User: The target is a DUF4440 domain-containing protein from Bacillales.

Target sequence: MTFHFNEAVNDVEDKQLEEHILLLEKQVMEYDYQKLSSLLAEDFREFGNSGTKYTKQDQLDSVINKNSPKHNNRFSVTEFKVNMLSPDVVLATYKTLRERDLKQSLRSSIWQNNGERWQMTFHQGTPTS

Starting nanobody, numbered sequentially: QVQLQESGGGLVQAGGSLRLSCATSTHLFPYYDVAWFRQAPGKEREFVAVLSGFSGKTDYANSVKNRFTISRDNAKNTVYLQMNSLKPEDTAVYYCAASTYAASLYNEDYADNWGQGTQVTVSS

Backbone model:
Amino acid sequence: MTFHFNEAVNDVEDKQLEEHILLLEKQVMEYDYQKLSSLLAEDFREFGNSGTKYTKQDQLDSVINKNSPKHNNRFSVTEFKVNMLSPDVVLATYKTLRERDLKQSLRSSIWQNNGERWQMTFHQGTPTS
Amino acid sequence: QVQLQESGGGLVQAGGSLRLSCATSTHLFPYYDVAWFRQAPGKEREFVAVLSGFSGKTDYANSVKNRFTISRDNAKNTVYLQMNSLKPEDTAVYYCAASTYAASLYNEDYADNWGQGTQVTVSS
Repeated sequence: MTFHFNEAVNDVEDKQLEEHILLLEKQVMEYDYQKLSSLLAEDFREFGNSGTKYTKQDQLDSVINKNSPKHNNRFSVTEFKVNMLSPDVVLATYKTLRERDLKQSLRSSIWQNNGERWQMTFHQGTPTS
Repeated sequence: QVQLQESGGGLVQAGGSLRLSCATSTHLFPYYDVAWFRQAPGKEREFVAVLSGFSGKTDYANSVKNRFTISRDNAKNTVYLQMNSLKPEDTAVYYCAASTYAASLYNEDYADNWGQGTQVTVSS
């Protein structure tokens, strides 16, 4: 059955893409300048938990000028899922637990492939507790 | 943590060929940029070849162009460097490097995973 083979290949590719996007999300959470600069698209936008809007430059500036403990935050990621919106665009949704204070957030990101790599174009956090 | 293992180095006469392998256990290896670098004694480590994870595009240092070929076998999670027409100046330790996030692993500063290196020695 050609249909079974095609479906099985798609399932494997979807799981591999999901694992790859999860790896990239965790690398964004490291707040390393070089990784952020590579992983955020030039038109990146974020709606943060506090309702503040951030650009790529805002995120890079926060890493350079840091007195902030952002680098020291450790997160647990659960319920990670990706949905392919098009061959080049995925929606990632997940939950984070900040280990320092047990604060939970629901998160969504849009990742786009530009022909060379996946970059995050959008992120939103929504506090739940 | 991605662990990279190089193999296939050795001693070869000038004009000969070797194939280096860089293997890992992660099935995500097709998404990584993978590059070979080399370091001769007393010299800085230099770029040799790169294979882009997503696009599959390859590129080479001018000194090895048309003699070396980088390729990948996704079923084996292995990247190869086929080295033909070897010269004494190709003598070096060859390192496999990977980047999980950058698309252009020409600069070793973007590598976030390294192998331990394999010696290639080309006798005249």

Model: All structures and binding effects here are computed, not measured, and reflect a structure prediction model's assessment of the interface.

User: What do S52T, F54Y and Y110P do to the nanobody? In CDR2, S52 grazes target E116 and F54 rests on target N113, G115 and E116; Y110 in CDR3 lies against target Q34.

Model: This design is predicted to bind more weakly, so the starting sequence remains the template. No reliable pose emerges, and any of the three substitutions could be responsible.

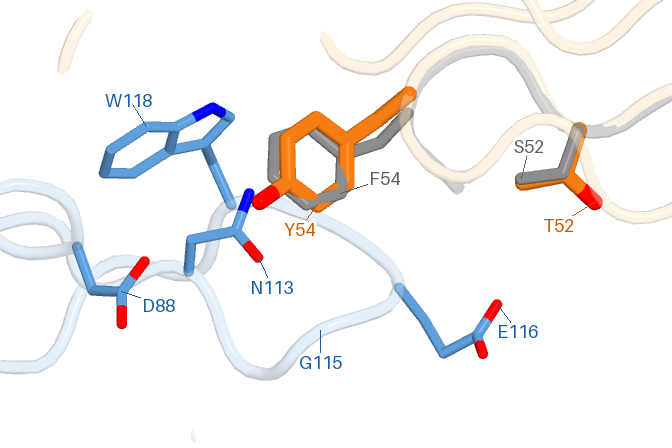
F54Y and S52T overlaid on the template's pose near target N113, G115 and E116, with old side chains gray, new ones orange and target residues blue. In every panel, a dashed line is a polar contact in that particular model; a bond that most other predictions lack is treated as absent in the text.

User: What about S52Y alone, replacing that light touch on target E116?

Model: It is predicted to bind more weakly than the template. The model cannot place it confidently; perhaps a rigid ring fits poorly where the small serine sits.

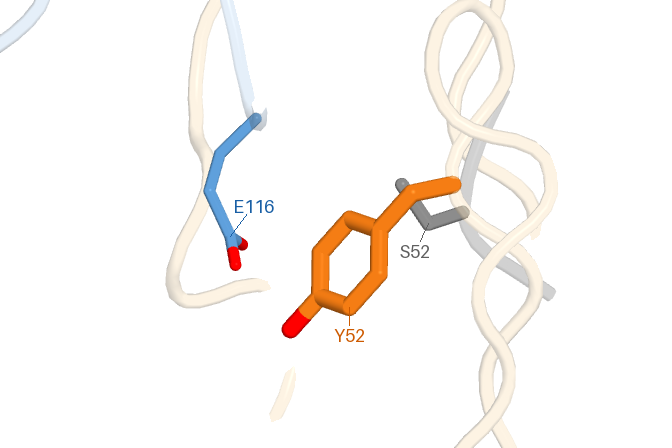
S52Y beside target E116.

User: Take S55D with Y101M. S55 in CDR2 brushes target G115 and E116. Y101 in CDR3 packs against target Q34, K35, S38 and L39, hydrogen-bonding to Q34 and, through backbone, to S38.

Model: The pair is predicted to bind much more weakly, with no dependable pose. Losing the ring could hurt, as could putting an acid near target E116.

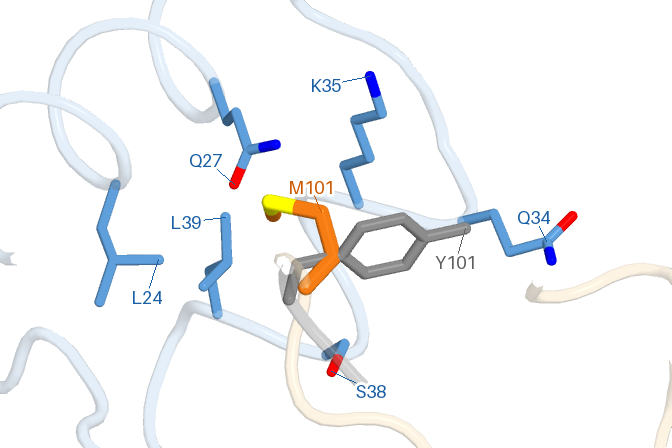
Y101M overlaid on the template's pose, near target Q34, K35, S38 and L39.

User: And Y101N by itself, at that same contact with the target's helix?

Model: Here the nanobody is predicted to bind far more weakly. Its placement is uncertain, but this single substitution suggests the tyrosine is an anchor whose broad surface a small amide cannot replace.

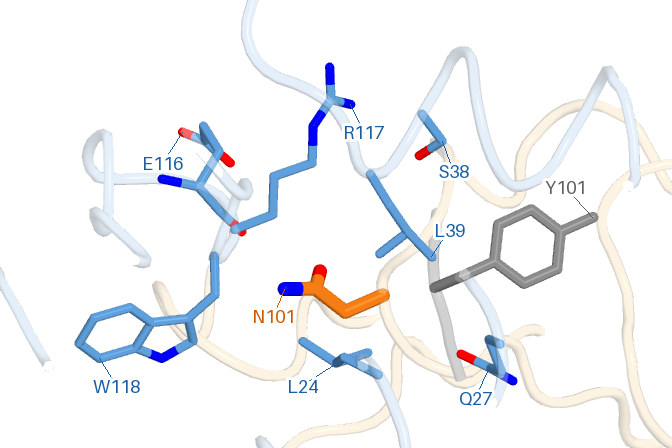
Y101N overlaid on the template's pose, near target Q27, S38 and L39.

User: How about Y101L with L28Q? L28 in CDR1 nestles against target Q16, E19 and H20.

Model: This combination is predicted to bind much more weakly and has no trustworthy pose. Leucine may be a poor stand-in for the ring, though L28Q also removes a nonpolar contact.

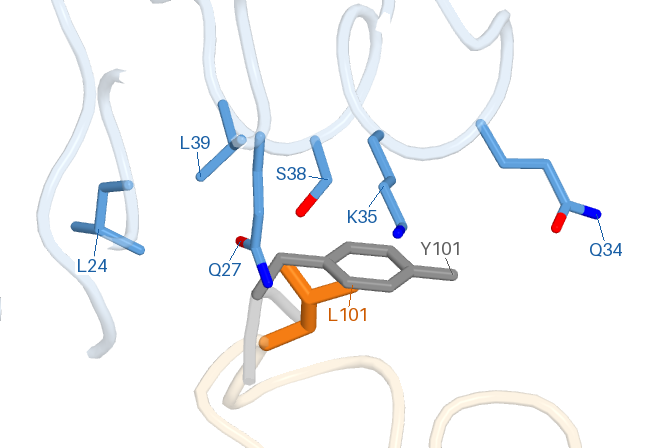
Y101L near target Q34, K35, S38 and L39.

User: What does F54I do, where the ring covers target N113, G115 and E116?

Model: The design is predicted to bind more tightly and becomes the template. I54 packs only against target E116, and binder H27 loses its packing against target E19. Those contacts don't explain the gain, though a smaller side chain may suit this loop.

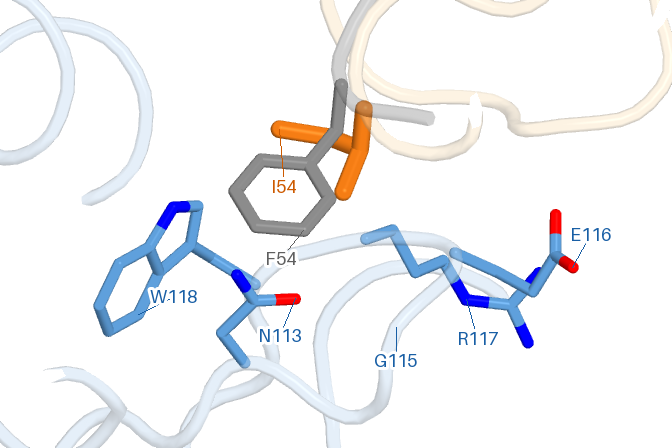
F54I near target N113, G115 and E116.

User: Consider S55K, A103M and D109N. In this template, S55 hydrogen-bonds to target E116; in CDR3, A103 leans on target R117 and D109 has a backbone hydrogen bond to target Q34.

Model: Together they are predicted to bind more weakly. M103 packs against target R117 with a backbone hydrogen bond, and binder Y101 gains one to target S38. However, K55 only skims target G115, N109 hardly reaches target Q34, and binder I54 leaves target E116. The lost contacts may outweigh the new ones.

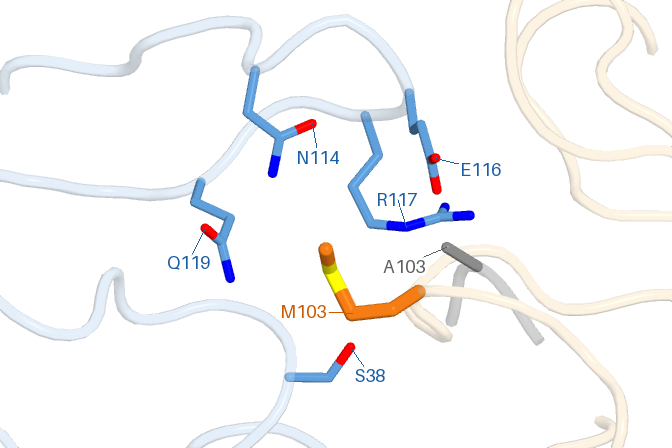
A103M near target S38 and R117.

User: Suppose D109N goes with S52R instead, where the serine scarcely reaches target E116?

Model: That pairing is predicted to bind more tightly, and both substitutions join the template. R52 forms a salt bridge with target E116, despite the like charge of target R117 nearby. N109 keeps the backbone bond to target Q34, while binder Y101 stops packing there. The bridge is a plausible cause, but neither substitution is isolated.

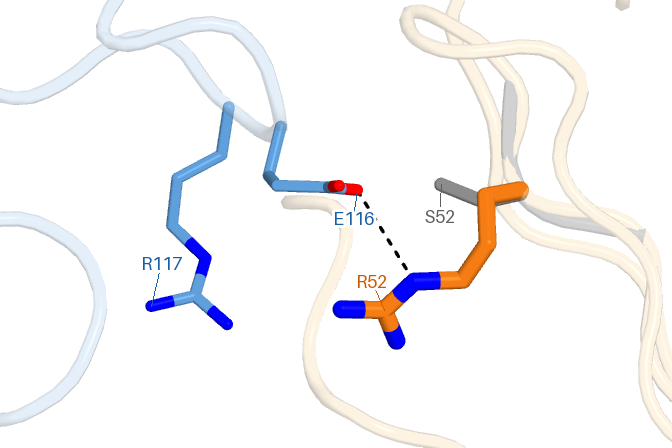
S52R beside target E116 and R117.

User: What about A103D? The alanine now just brushes target S38 and R117.

Model: It is predicted to bind more weakly. D103 packs against target R117 and forms a salt bridge, but binder L28 loses target H20, and binder Y31 loses its hydrogen bond to the backbone of target L17. The new bridge may come at CDR1's expense.

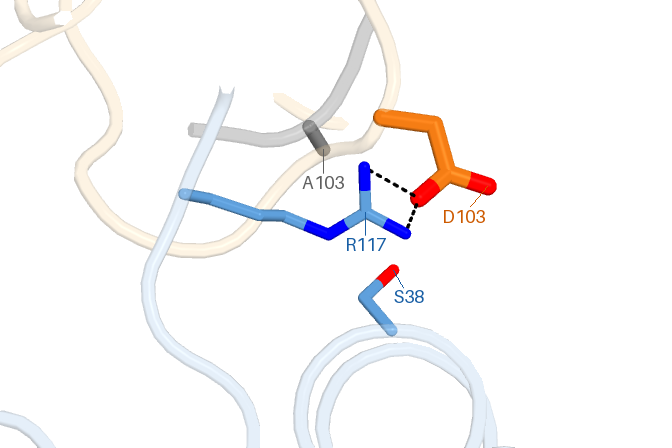
A103D near target S38 and R117.

User: And L28W, where leucine sits against target Q16, E19 and H20?

Model: With tryptophan, the nanobody is predicted to bind far more weakly. W28 merely grazes target Q16. Binder I54 picks up target G115, but hydrogen bonds from binder H27, Y31 and Y101 disappear. The bulky ring probably cannot sit as snugly against this helix.

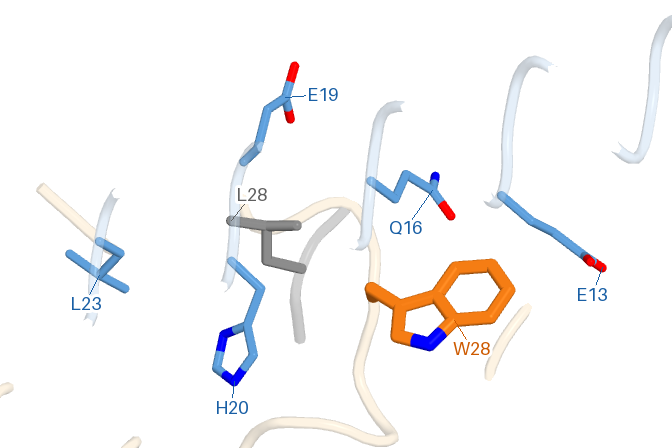
L28W near target Q16, E19 and H20.

User: Take Y32L, R52E and D112F. Y32 in CDR1 contacts target H20, R52 pairs with target E116, and D112 in CDR3 hydrogen-bonds to target Q27.

Model: This design is predicted to bind much more weakly, and its pose is unresolved. E52 could repel target E116, although the other substitutions may also do damage.

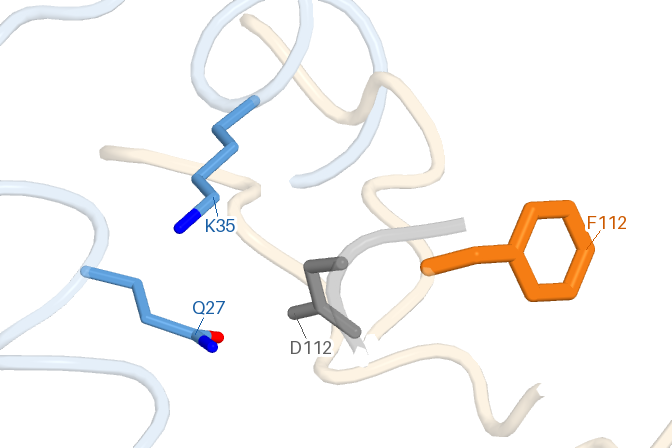
D112F overlaid on the template's pose, near target Q27 and K35.

User: What if P30Q accompanies A103D? P30 in CDR1 has no steady target contact, and A103 lightly touches target S38 and R117.

Model: The two are predicted to bind more weakly than the template. Q30 hydrogen-bonds to target Q16 and D103 bridges to target R117, so the contacts leave the decline unexplained.

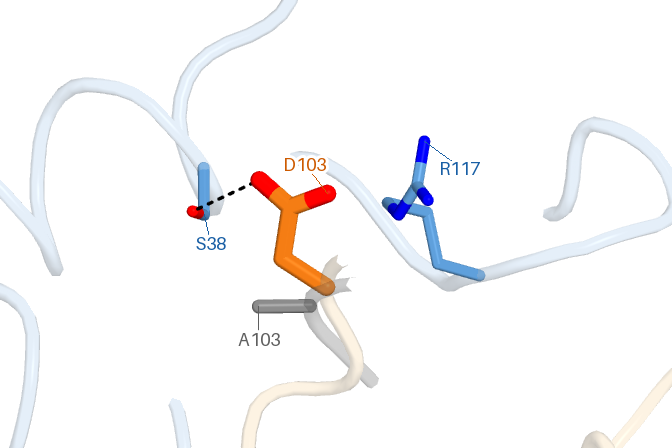
A103D beside target S38 and R117.

User: How do R52K, Y101M and D112F fare? R52 pairs with target E116 and D112 bonds to target Q27. Y101 now packs against target Q27, K35, S38 and L39 and hydrogen-bonds to Q34.

Model: They are predicted to bind far more weakly, without a convincing pose. Lysine preserves the charge, so suspicion falls more on the lost tyrosine or aspartate, though none is singled out.

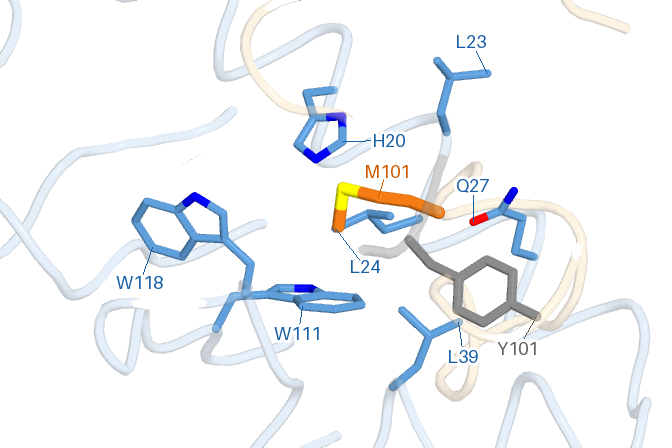
Y101M overlaid on the template's pose, near target L24, Q27 and L39.

User: What about T100E in CDR3, where threonine hydrogen-bonds to target Q27?

Model: The glutamate version is predicted to bind more weakly. E100 keeps that bond and packs against target L23, and binder D112 gains a salt bridge with target K35. But binder Y101 and N109 lose their hydrogen bonds to target Q34, suggesting the longer side chain shifts the loop.

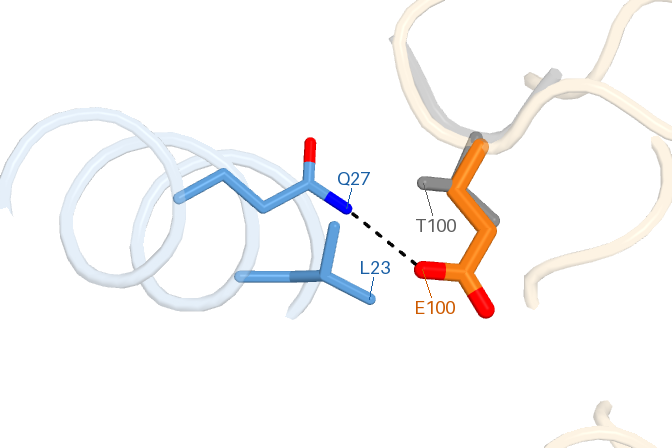
T100E near target L23 and Q27.

User: And T100G, removing the side chain that meets target Q27?

Model: It too is predicted to bind more weakly. G100 loses that bond and only skims target H20 and L24, although binder D112 again pairs with target K35. Threonine seems to offer a useful combination of compact size and a hydrogen bond.

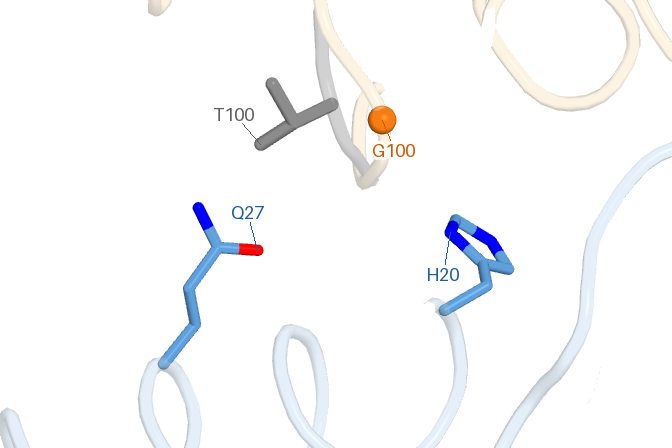
T100G near target H20 and Q27.

User: Consider A103D, Y110W and A111Y, all in CDR3. A103 brushes target S38 and R117, Y110 rests on target Q34, and A111 makes no consistent target contact.

Model: This trio is predicted to bind more tightly and becomes the template. D103 packs against target S38 and bridges to R117, W110 lies on target Q34, and Y111 makes no steady contact. Binder R52, T100 and Y101 gain packing on target E116, H20 and Q34 respectively. Binder L28 loses target H20, and Y101 gives up its Q34 hydrogen bond and S38 packing. Since A103D alone is unfavorable, one or both aromatic substitutions probably help, perhaps by bracing the loop.

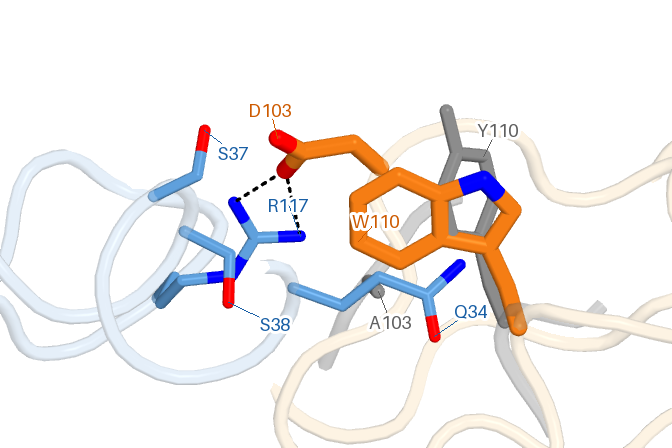
A103D and Y110W near target Q34, S38 and R117.

User: What do P30Q and CDR3's S104N do? Neither original residue steadily touches the target.

Model: The design is predicted to bind about as tightly as the template, which stays. N104 makes no lasting contact. Q30 hydrogen-bonds to target Q16, but binder Y31 loses its bond to target L17, possibly an even trade.

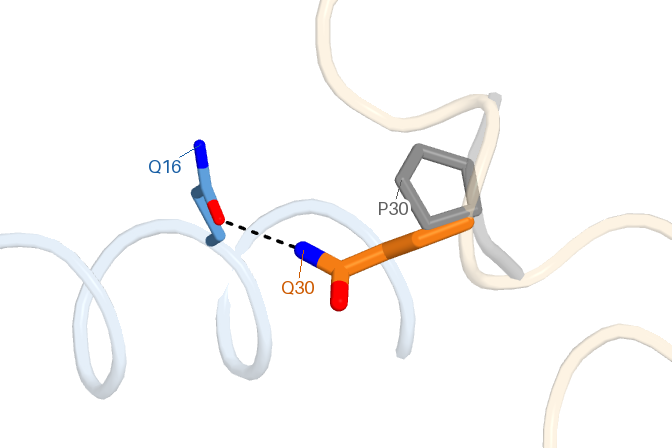
P30Q beside target Q16.

User: And H27N, S55V and N109S? H27 in CDR1 packs against target Q16 and E19 and hydrogen-bonds to E19. S55 bonds to target E116, while N109 now just grazes target Q34.

Model: That set is predicted to bind much more weakly. N27 hardly touches target Q16, and S109 still grazes target Q34. V55 packs against target E116 without a hydrogen bond, and binder K57 loses its salt bridge there. Losing polar contacts in two loops probably explains the drop.

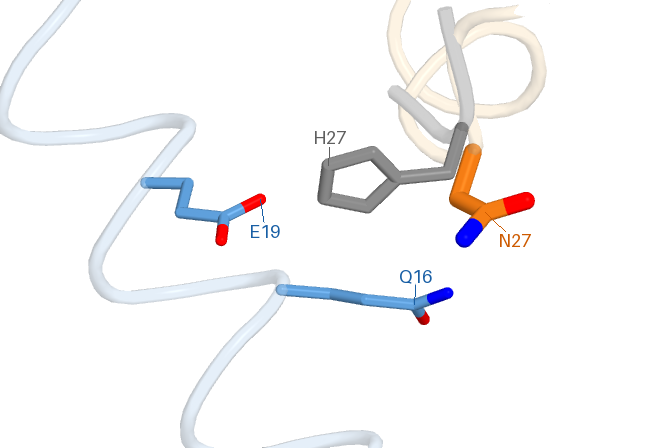
H27N near target Q16 and E19.

User: Which design is best overall?

Model: The template carrying S52R, F54I, A103D, D109N, Y110W and A111Y is predicted to bind far more tightly than the start, with a confidently modelled interface.

Its sequence: QVQLQESGGGLVQAGGSLRLSCATSTHLFPYYDVAWFRQAPGKEREFVAVLRGISGKTDYANSVKNRFTISRDNAKNTVYLQMNSLKPEDTAVYYCAASTYADSLYNENWYDNWGQGTQVTVSS

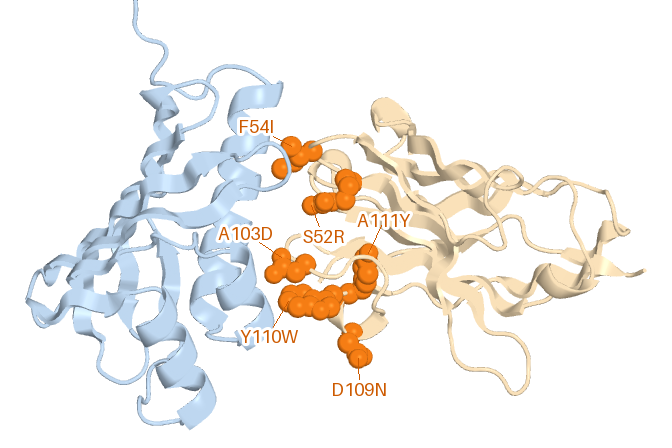
The final complex, with the target pale blue, the binder pale orange and side chains that differ from the start as orange spheres.

User: What does this target want from a binder?

Model: The predictions favor contacts in three areas. Along the target's Q16–H20 stretch, keep binder H27 and Y31 for packing and hydrogen bonds, with a modest nonpolar side chain at L28.

Around target E116, they favor positive charges at binder R52 and K57, a hydroxyl at S55, and isoleucine over phenylalanine at 54.

In CDR3, they favor compact, polar T100 at target Q27, aromatic Y101 against target Q34, K35 and L39, and acidic D112 near target K35. Binder D103 pairs with target R117, but is favored only in the design that also has W110 and Y111.

Avoid replacing binder Y101, or putting tryptophan at 28, tyrosine at 52, or glutamate or glycine at 100. An added salt bridge or hydrogen bond does not ensure tighter predicted binding, particularly when existing contacts are lost.